Side-chain swaps in a nanobody against a DUF4258 domain-containing protein

An aspartate ends the target chain, at the tip of a glycine-rich, acidic tail, where it offers a binder several oxygens for hydrogen bonding. The target is a DUF4258 domain-containing protein from Actinomycetes, and the binder is a nanobody.

Target sequence: MVLTYTYHARQRMRRRRVAEADVEHALRHHVERVTTPKDSIRYRGPGVNGGILKVWVVPDAGLTADKIIKSVAWDGVGDD

Starting nanobody: QVQLQESGGGLVQPGGSLRLSCAASGFTFGSYFMNWVRQAPGEGREWVSSISPKGSYKYYADSVKGRFTIARDNVKNTLYLLMDSLKSDDTAVYYCARRENAGSNSMDAYDSWGQGTQVTVSS

The two are predicted to dock like this:
Amino acid sequence: MVLTYTYHARQRMRRRRVAEADVEHALRHHVERVTTPKDSIRYRGPGVNGGILKVWVVPDAGLTADKIIKSVAWDGVGDD
Amino acid sequence: QVQLQESGGGLVQPGGSLRLSCAASGFTFGSYFMNWVRQAPGEGREWVSSISPKGSYKYYADSVKGRFTIARDNVKNTLYLLMDSLKSDDTAVYYCARRENAGSNSMDAYDSWGQGTQVTVSS
Repeated sequence: MVLTYTYHARQRMRRRRVAEADVEHALRHHVERVTTPKDSIRYRGPGVNGGILKVWVVPDAGLTADKIIKSVAWDGVGDD
Repeated sequence: QVQLQESGGGLVQPGGSLRLSCAASGFTFGSYFMNWVRQAPGEGREWVSSISPKGSYKYYADSVKGRFTIARDNVKNTLYLLMDSLKSDDTAVYYCARRENAGSNSMDAYDSWGQGTQVTVSS
């Protein structure tokens, strides 16, 4: 799986202390994948230390493991 | 006072199974993410698995996915870890931990810890 990070994603990762390993882990083990109104795909899955990460990617038909990361954010408390 | 108490650890052969339990008290158990974290001898703490407050979402580290199952019983205020296909690399003290806030990936986000239960996988 090859991930490409936009400039915006890199800035969000630095500010929010998200490592590339967290993004990779969350995508591999995602529990949620949805299309957003802003023409992106949002994944939700765990980072390497158990934080829950949201990852927005450029839509791609869902046929490749390679992804372009638009943004990241840690999820808040409570999800169900 | 928040209290977490693990049990169910022991000595098991490779390929064996164990079930860990964690009794929780002193807080509203069903309102929190609950977690298993382990520490092998001479190593740092390693996140293993998490379960959402109502149990709808279960999360696993790469090293245990497909072999371990996390569960919770919000009536009995008990967290579980069912461990199958155990390997020597699973040897560690296993901690039950409460996570106050999912807004960070820091180990400091675990605000309450049990005493731990030893799991030893040896031939």

Nothing here has been assayed: the structures and all effects on binding are computed predictions. Numbering runs sequentially along each chain, not by an antibody scheme.

At the start, the binder's CDR2 loop holds that aspartate, target D80, while CDR3 meets target D22, N49 and W74. Each mutant is made from, and compared with, the best design so far, called the incumbent. All swaps are in the binder.

Mutant 1. What follows from S to Y at position 31, in CDR1? Prediction: The mutant is predicted to bind far worse. Serine has no lasting contact with the target, and with tyrosine the binder cannot be placed reliably. The contacts do not explain the loss.

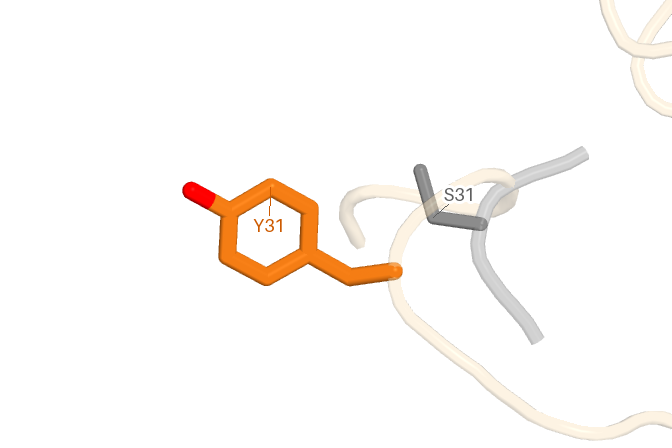
S to Y at position 31, with the old side chain gray and the new orange; target residues, blue in close-ups, are too distant to appear. Each close-up shows one of several predicted models, with close polar atoms joined by dashes; the text counts only contacts that most of the models share.

Mutant 2. How does N to K at position 105, in CDR3, fare? Prediction: Predicted affinity decreases sharply. Asparagine hydrogen-bonds to target D22 and the backbone of N49, G50 and G51, and rests against W74. Lysine yields no dependable complex. Its charge might suit D22, but its length probably disrupts this close polar network.

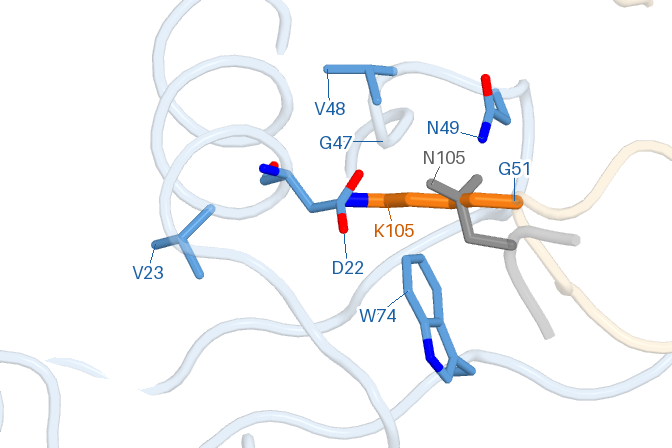
N to K at position 105, overlaid on the earlier pose, near target D22, N49 and W74.

Mutant 3. What does S to N at position 104, in CDR3, do? Prediction: Predicted affinity is essentially unchanged, and the starting design stays. Serine grazes target G51 and W74, while asparagine grazes R16 and W74. Neither polar side chain appears to contribute much.

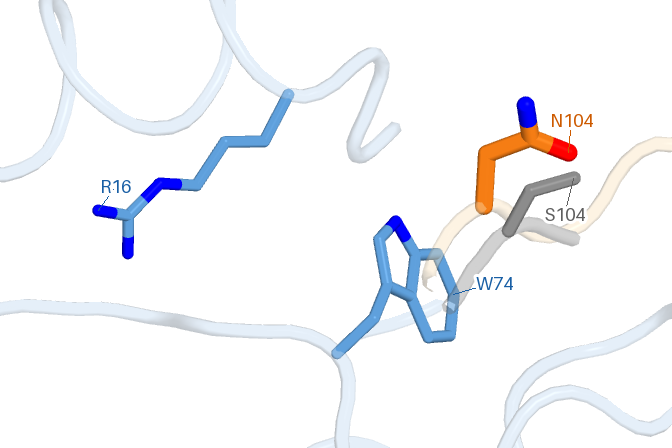
S to N at position 104, beside target R16 and W74.

Mutant 4. What comes of N to H at position 105? Prediction: This mutant is predicted to bind better and becomes the incumbent. Histidine keeps hydrogen bonds to target D22 and N49, gives up G50, G51 and W74, and adds packing against A19 and D22 and a backbone pairing with R17. Binder S104 now meets target R17, and binder R99 engages target N49 and G51. These gains seem to outweigh losses elsewhere, including the salt bridge from binder D62 to target R28.

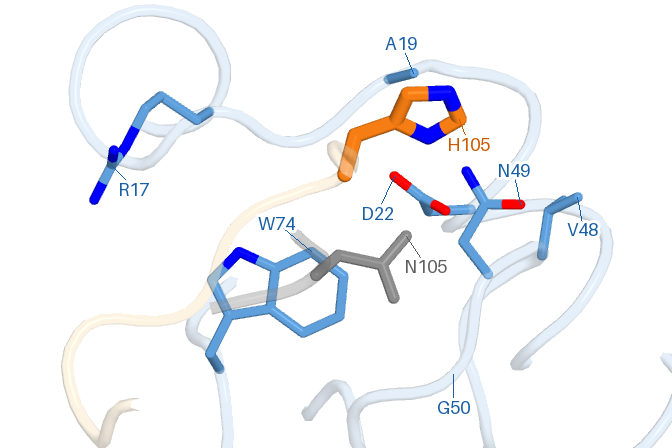
N to H at position 105, among target R17, A19, D22 and N49.

Mutant 5. What is the effect of S to T at position 52, in CDR2? Prediction: Predicted affinity increases, and the swap is carried forward. Both residues hydrogen-bond to target D80, but binder F33 now also lies against target G76, V77 and G78. Threonine's extra methyl group may steady the loop against the tail while preserving the hydroxyl.

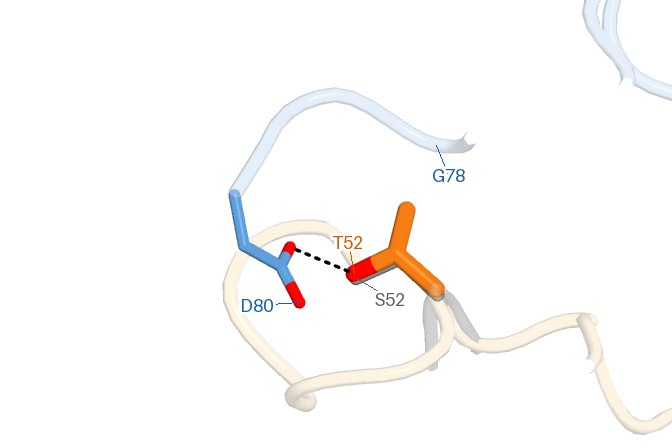
S to T at position 52, with target G78 and D80.

Mutant 6. How does T to K at position 52 compare? Prediction: The mutant is predicted to bind worse. Lysine touches target D80 without threonine's hydrogen bond. It forms a salt bridge with target D75 but brings its positive charge near R44, and binder F33 and P53 both lose target G78. The new ion pair apparently cannot repay these costs.

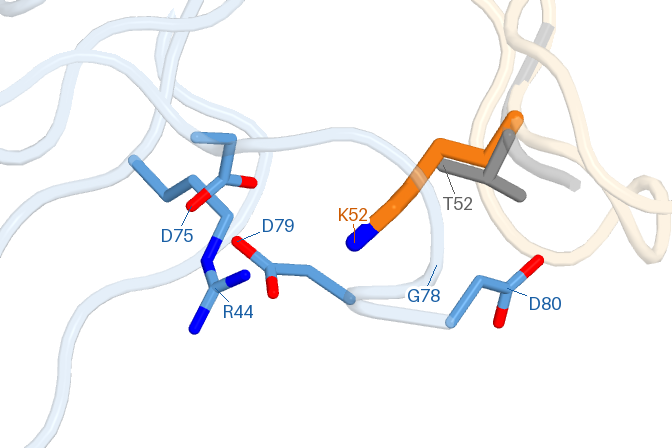
T to K at position 52, near target R44, D75 and D80.

Mutant 7. What happens with Y to W at position 57, in CDR2? Prediction: Predicted affinity decreases. Either ring rests on target V31, so the larger one gains no new partner. The contacts leave the decline unexplained.

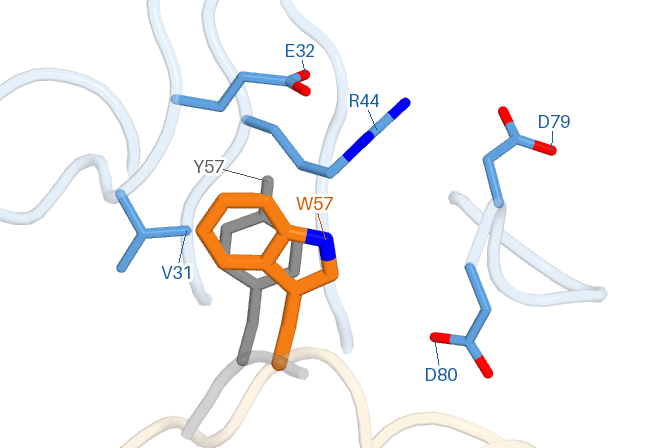
Y to W at position 57, beside target V31, E32 and R44.

Mutant 8. What does Y to L at position 59, in CDR2, do? Prediction: The leucine mutant is predicted to bind much worse. Tyrosine covers a largely nonpolar patch of target V31, G45, P46 and I52. With leucine, no trustworthy binding arrangement emerges, suggesting that the patch needs a broad, flat ring as well as hydrophobicity.

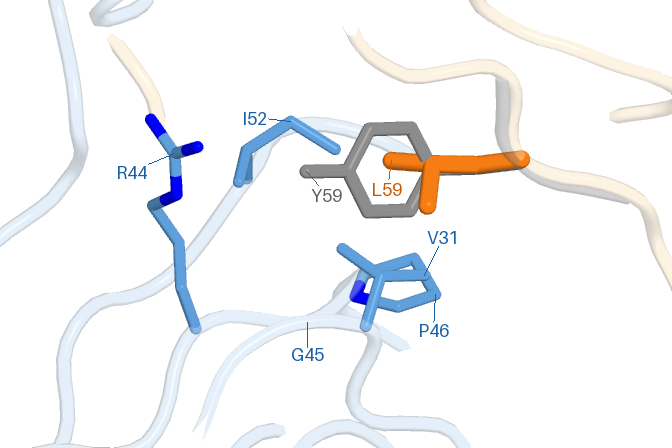
Y to L at position 59, overlaid on the earlier pose, with target V31, P46 and I52.

Mutant 9. How does H to E at position 105 fare? Prediction: A large decrease in predicted affinity follows. Histidine sits against target A19 and hydrogen-bonds to D22, whereas glutamate leaves the binder's placement uncertain. Repulsion between glutamate and D22 is a plausible cause.

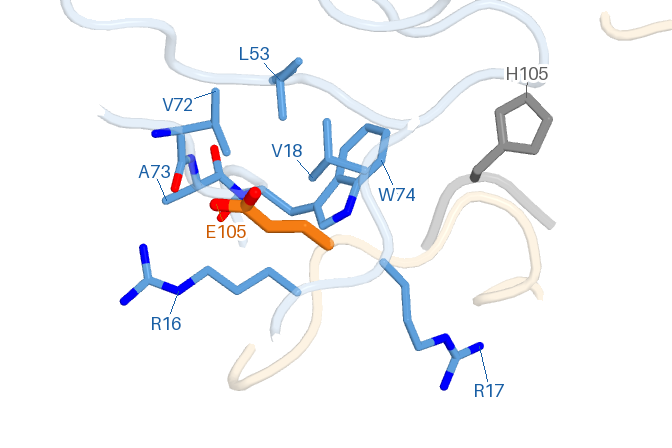
H to E at position 105, overlaid on the earlier pose, near target R16, R17 and W74.

Mutant 10. What comes of R to Q at position 99, in CDR3? Prediction: This mutant is predicted to bind far worse. Arginine hydrogen-bonds to the backbone of target N49 and lies against G51. With glutamine, the binder docks differently and the residue only brushes target T35. Arginine's reach or charge may help set the orientation.

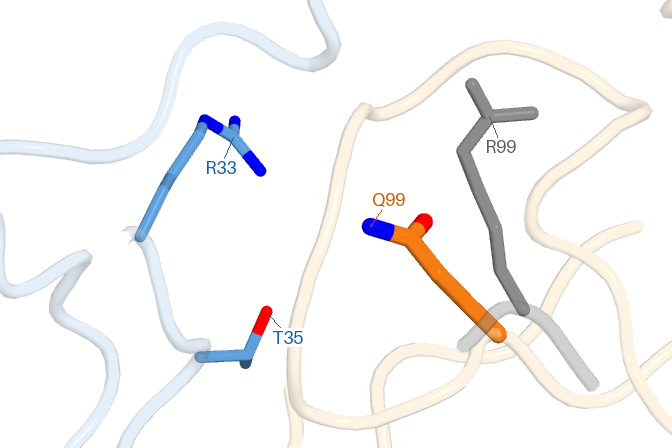
R to Q at position 99, with the old binder overlaid on the new pose, near target R33 and T35.

Mutant 11. What follows from S to D at position 56, in CDR2? Prediction: Predicted affinity decreases. Serine holds target D80 through both backbone and side chain, while aspartate keeps no stable contact. Binder F33 and P53 also lose packing along the tail. The added negative charge probably repels this acidic segment.

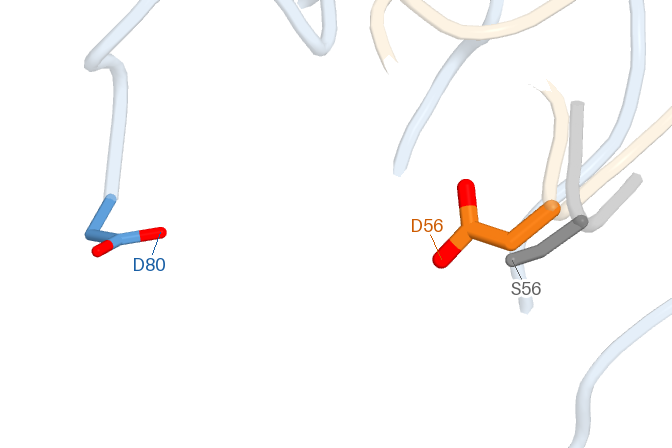
S to D at position 56, beside target D80.

Mutant 12. What is the effect of S to L at position 104? Prediction: The mutant is predicted to bind much worse. In the incumbent, serine nestles against target R17, but leucine gives no reliable complex. A bulky hydrophobic group may fit poorly beside that charged residue.

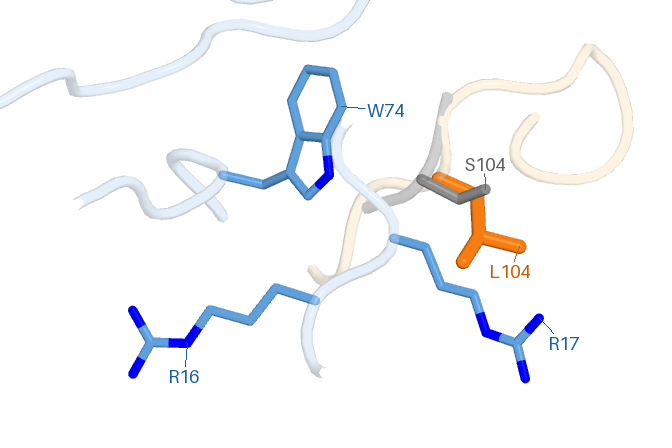
S to L at position 104, with target R16, R17 and W74.

Mutant 13. What happens with H to N at position 105, restoring the starting residue? Prediction: Predicted affinity decreases steeply. Histidine links target R17, A19, D22 and N49, and without it the binder finds no convincing placement. This supports histidine here, though the contacts do not explain why asparagine allows a defined complex with binder S52 but not with T52.

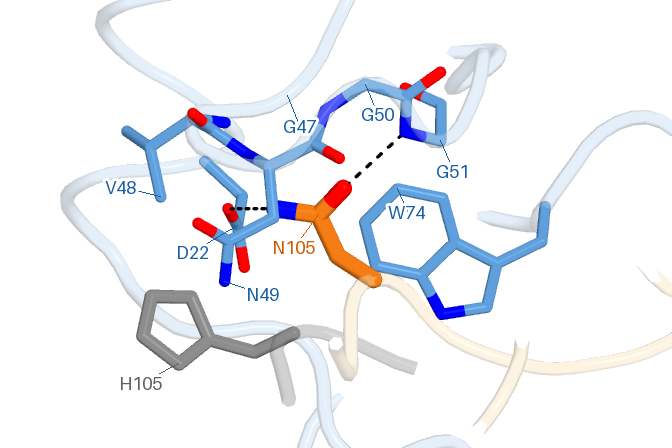
H to N at position 105, among target D22, N49 and W74.

Mutant 14. How does P to A at position 53, in CDR2, compare? Prediction: The alanine mutant is predicted to bind better and takes over as incumbent. Proline touches target G78 but has no backbone NH to donate. Alanine has one, which likely explains its new backbone hydrogen bond to target D80. Binder S31 and F33 gain backbone pairings with target G78 and G76, respectively, and binder Y32 meets target V77, although F33 gives up packing against V77 and G78.

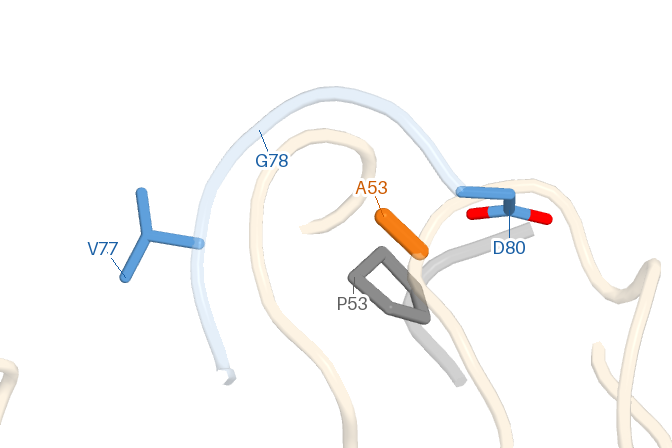
P to A at position 53, beside target V77, G78 and D80.

Mutant 15. What does S to Y at position 56 do? Prediction: Predicted affinity decreases greatly. Serine's hydrogen bonds to target D80 vanish, and tyrosine instead meets target K38 and D39. Binder Y57 also loses target V31. The ring is probably too large for the snug turn around D80.

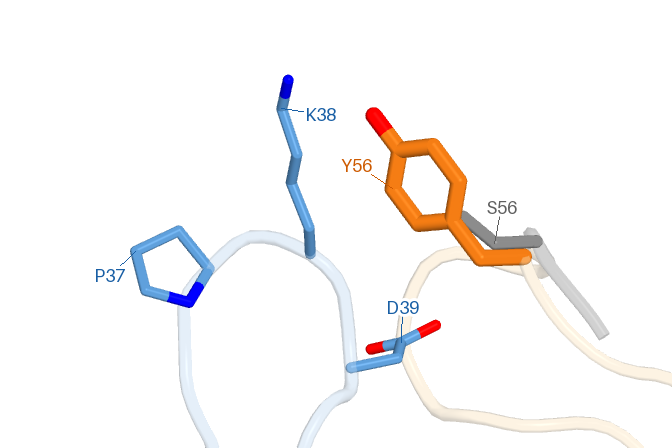
S to Y at position 56, with the old binder overlaid on the new pose, near target K38 and D39.

Mutant 16. What comes of Y to R at position 57? Prediction: This mutant is predicted to bind worse. Tyrosine now lies across target V31, E32 and R44. Arginine gains a salt bridge to target D75 and a hydrogen bond to the D79 backbone, but leaves V31 and E32 and sits against the like-charged R44. Binder F33 also loses its pairing with target G76. Repulsion and lost contacts seem to outweigh the gains.

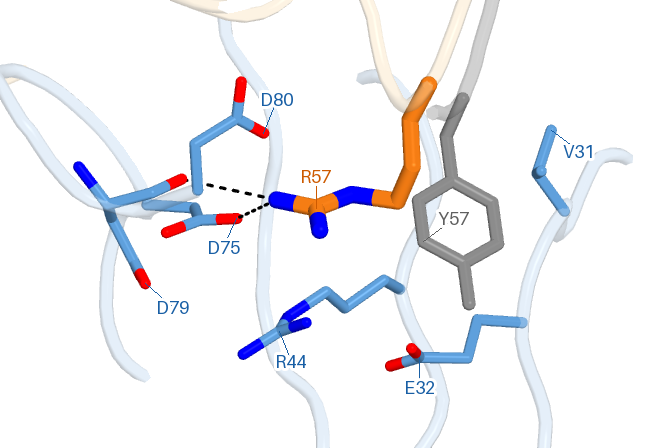
Y to R at position 57, among target V31, R44, D75 and D79.

Mutant 17. How does R to Q at position 99 fare with binder A53 in place? Prediction: Again, predicted affinity decreases sharply. Arginine's only steady contact in this incumbent is with target G51, yet glutamine leaves the complex poorly defined. That contact alone hardly explains so large an effect.

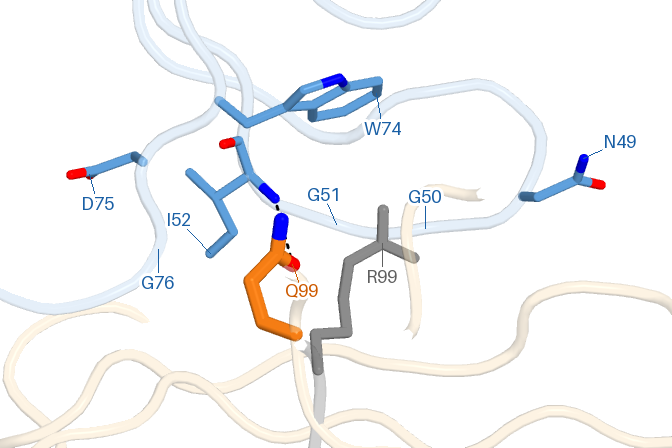
R to Q at position 99, near target N49, G51 and D75.

The best design overall is mutant 14, which is predicted to bind far better than the start. It carries S to T at position 52, P to A at position 53 and N to H at position 105.

Final nanobody: QVQLQESGGGLVQPGGSLRLSCAASGFTFGSYFMNWVRQAPGEGREWVSSITAKGSYKYYADSVKGRFTIARDNVKNTLYLLMDSLKSDDTAVYYCARRENAGSHSMDAYDSWGQGTQVTVSS

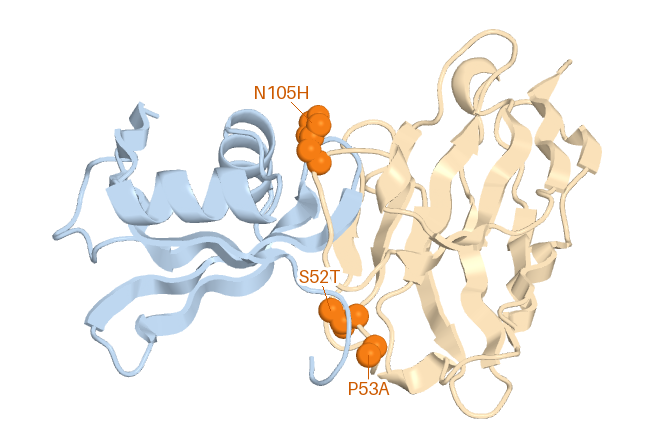
The whole final complex, with the target pale blue, the binder pale orange and the side chains that differ from the start as orange spheres.

What does this target want from a binder? The predictions favor a compact cradle of hydrogen-bond donors around target D80, built from binder positions 52 to 56: threonine at 52, alanine with its free backbone NH at 53, and serine at 56. Alongside, binder S31, Y32 and F33 line the tail through backbone pairing and aromatic packing. Tyrosines are favored at binder positions 57 and 59, covering the surface around target V31, R44 and P46. In CDR3, the preference is for histidine at 105 against target A19 and D22, a small serine at 104 beside target R17, and arginine at 99 near target G51.

In the binder, the predictions argue against acids at 56 and 105, bulky side chains at 31, 56 and 104, lysine at 105, tryptophan at 57, leucine at 59 and glutamine at 99. They also disfavor positive charge at 52 or 57, where a salt bridge to target D75 comes with a close approach to target R44.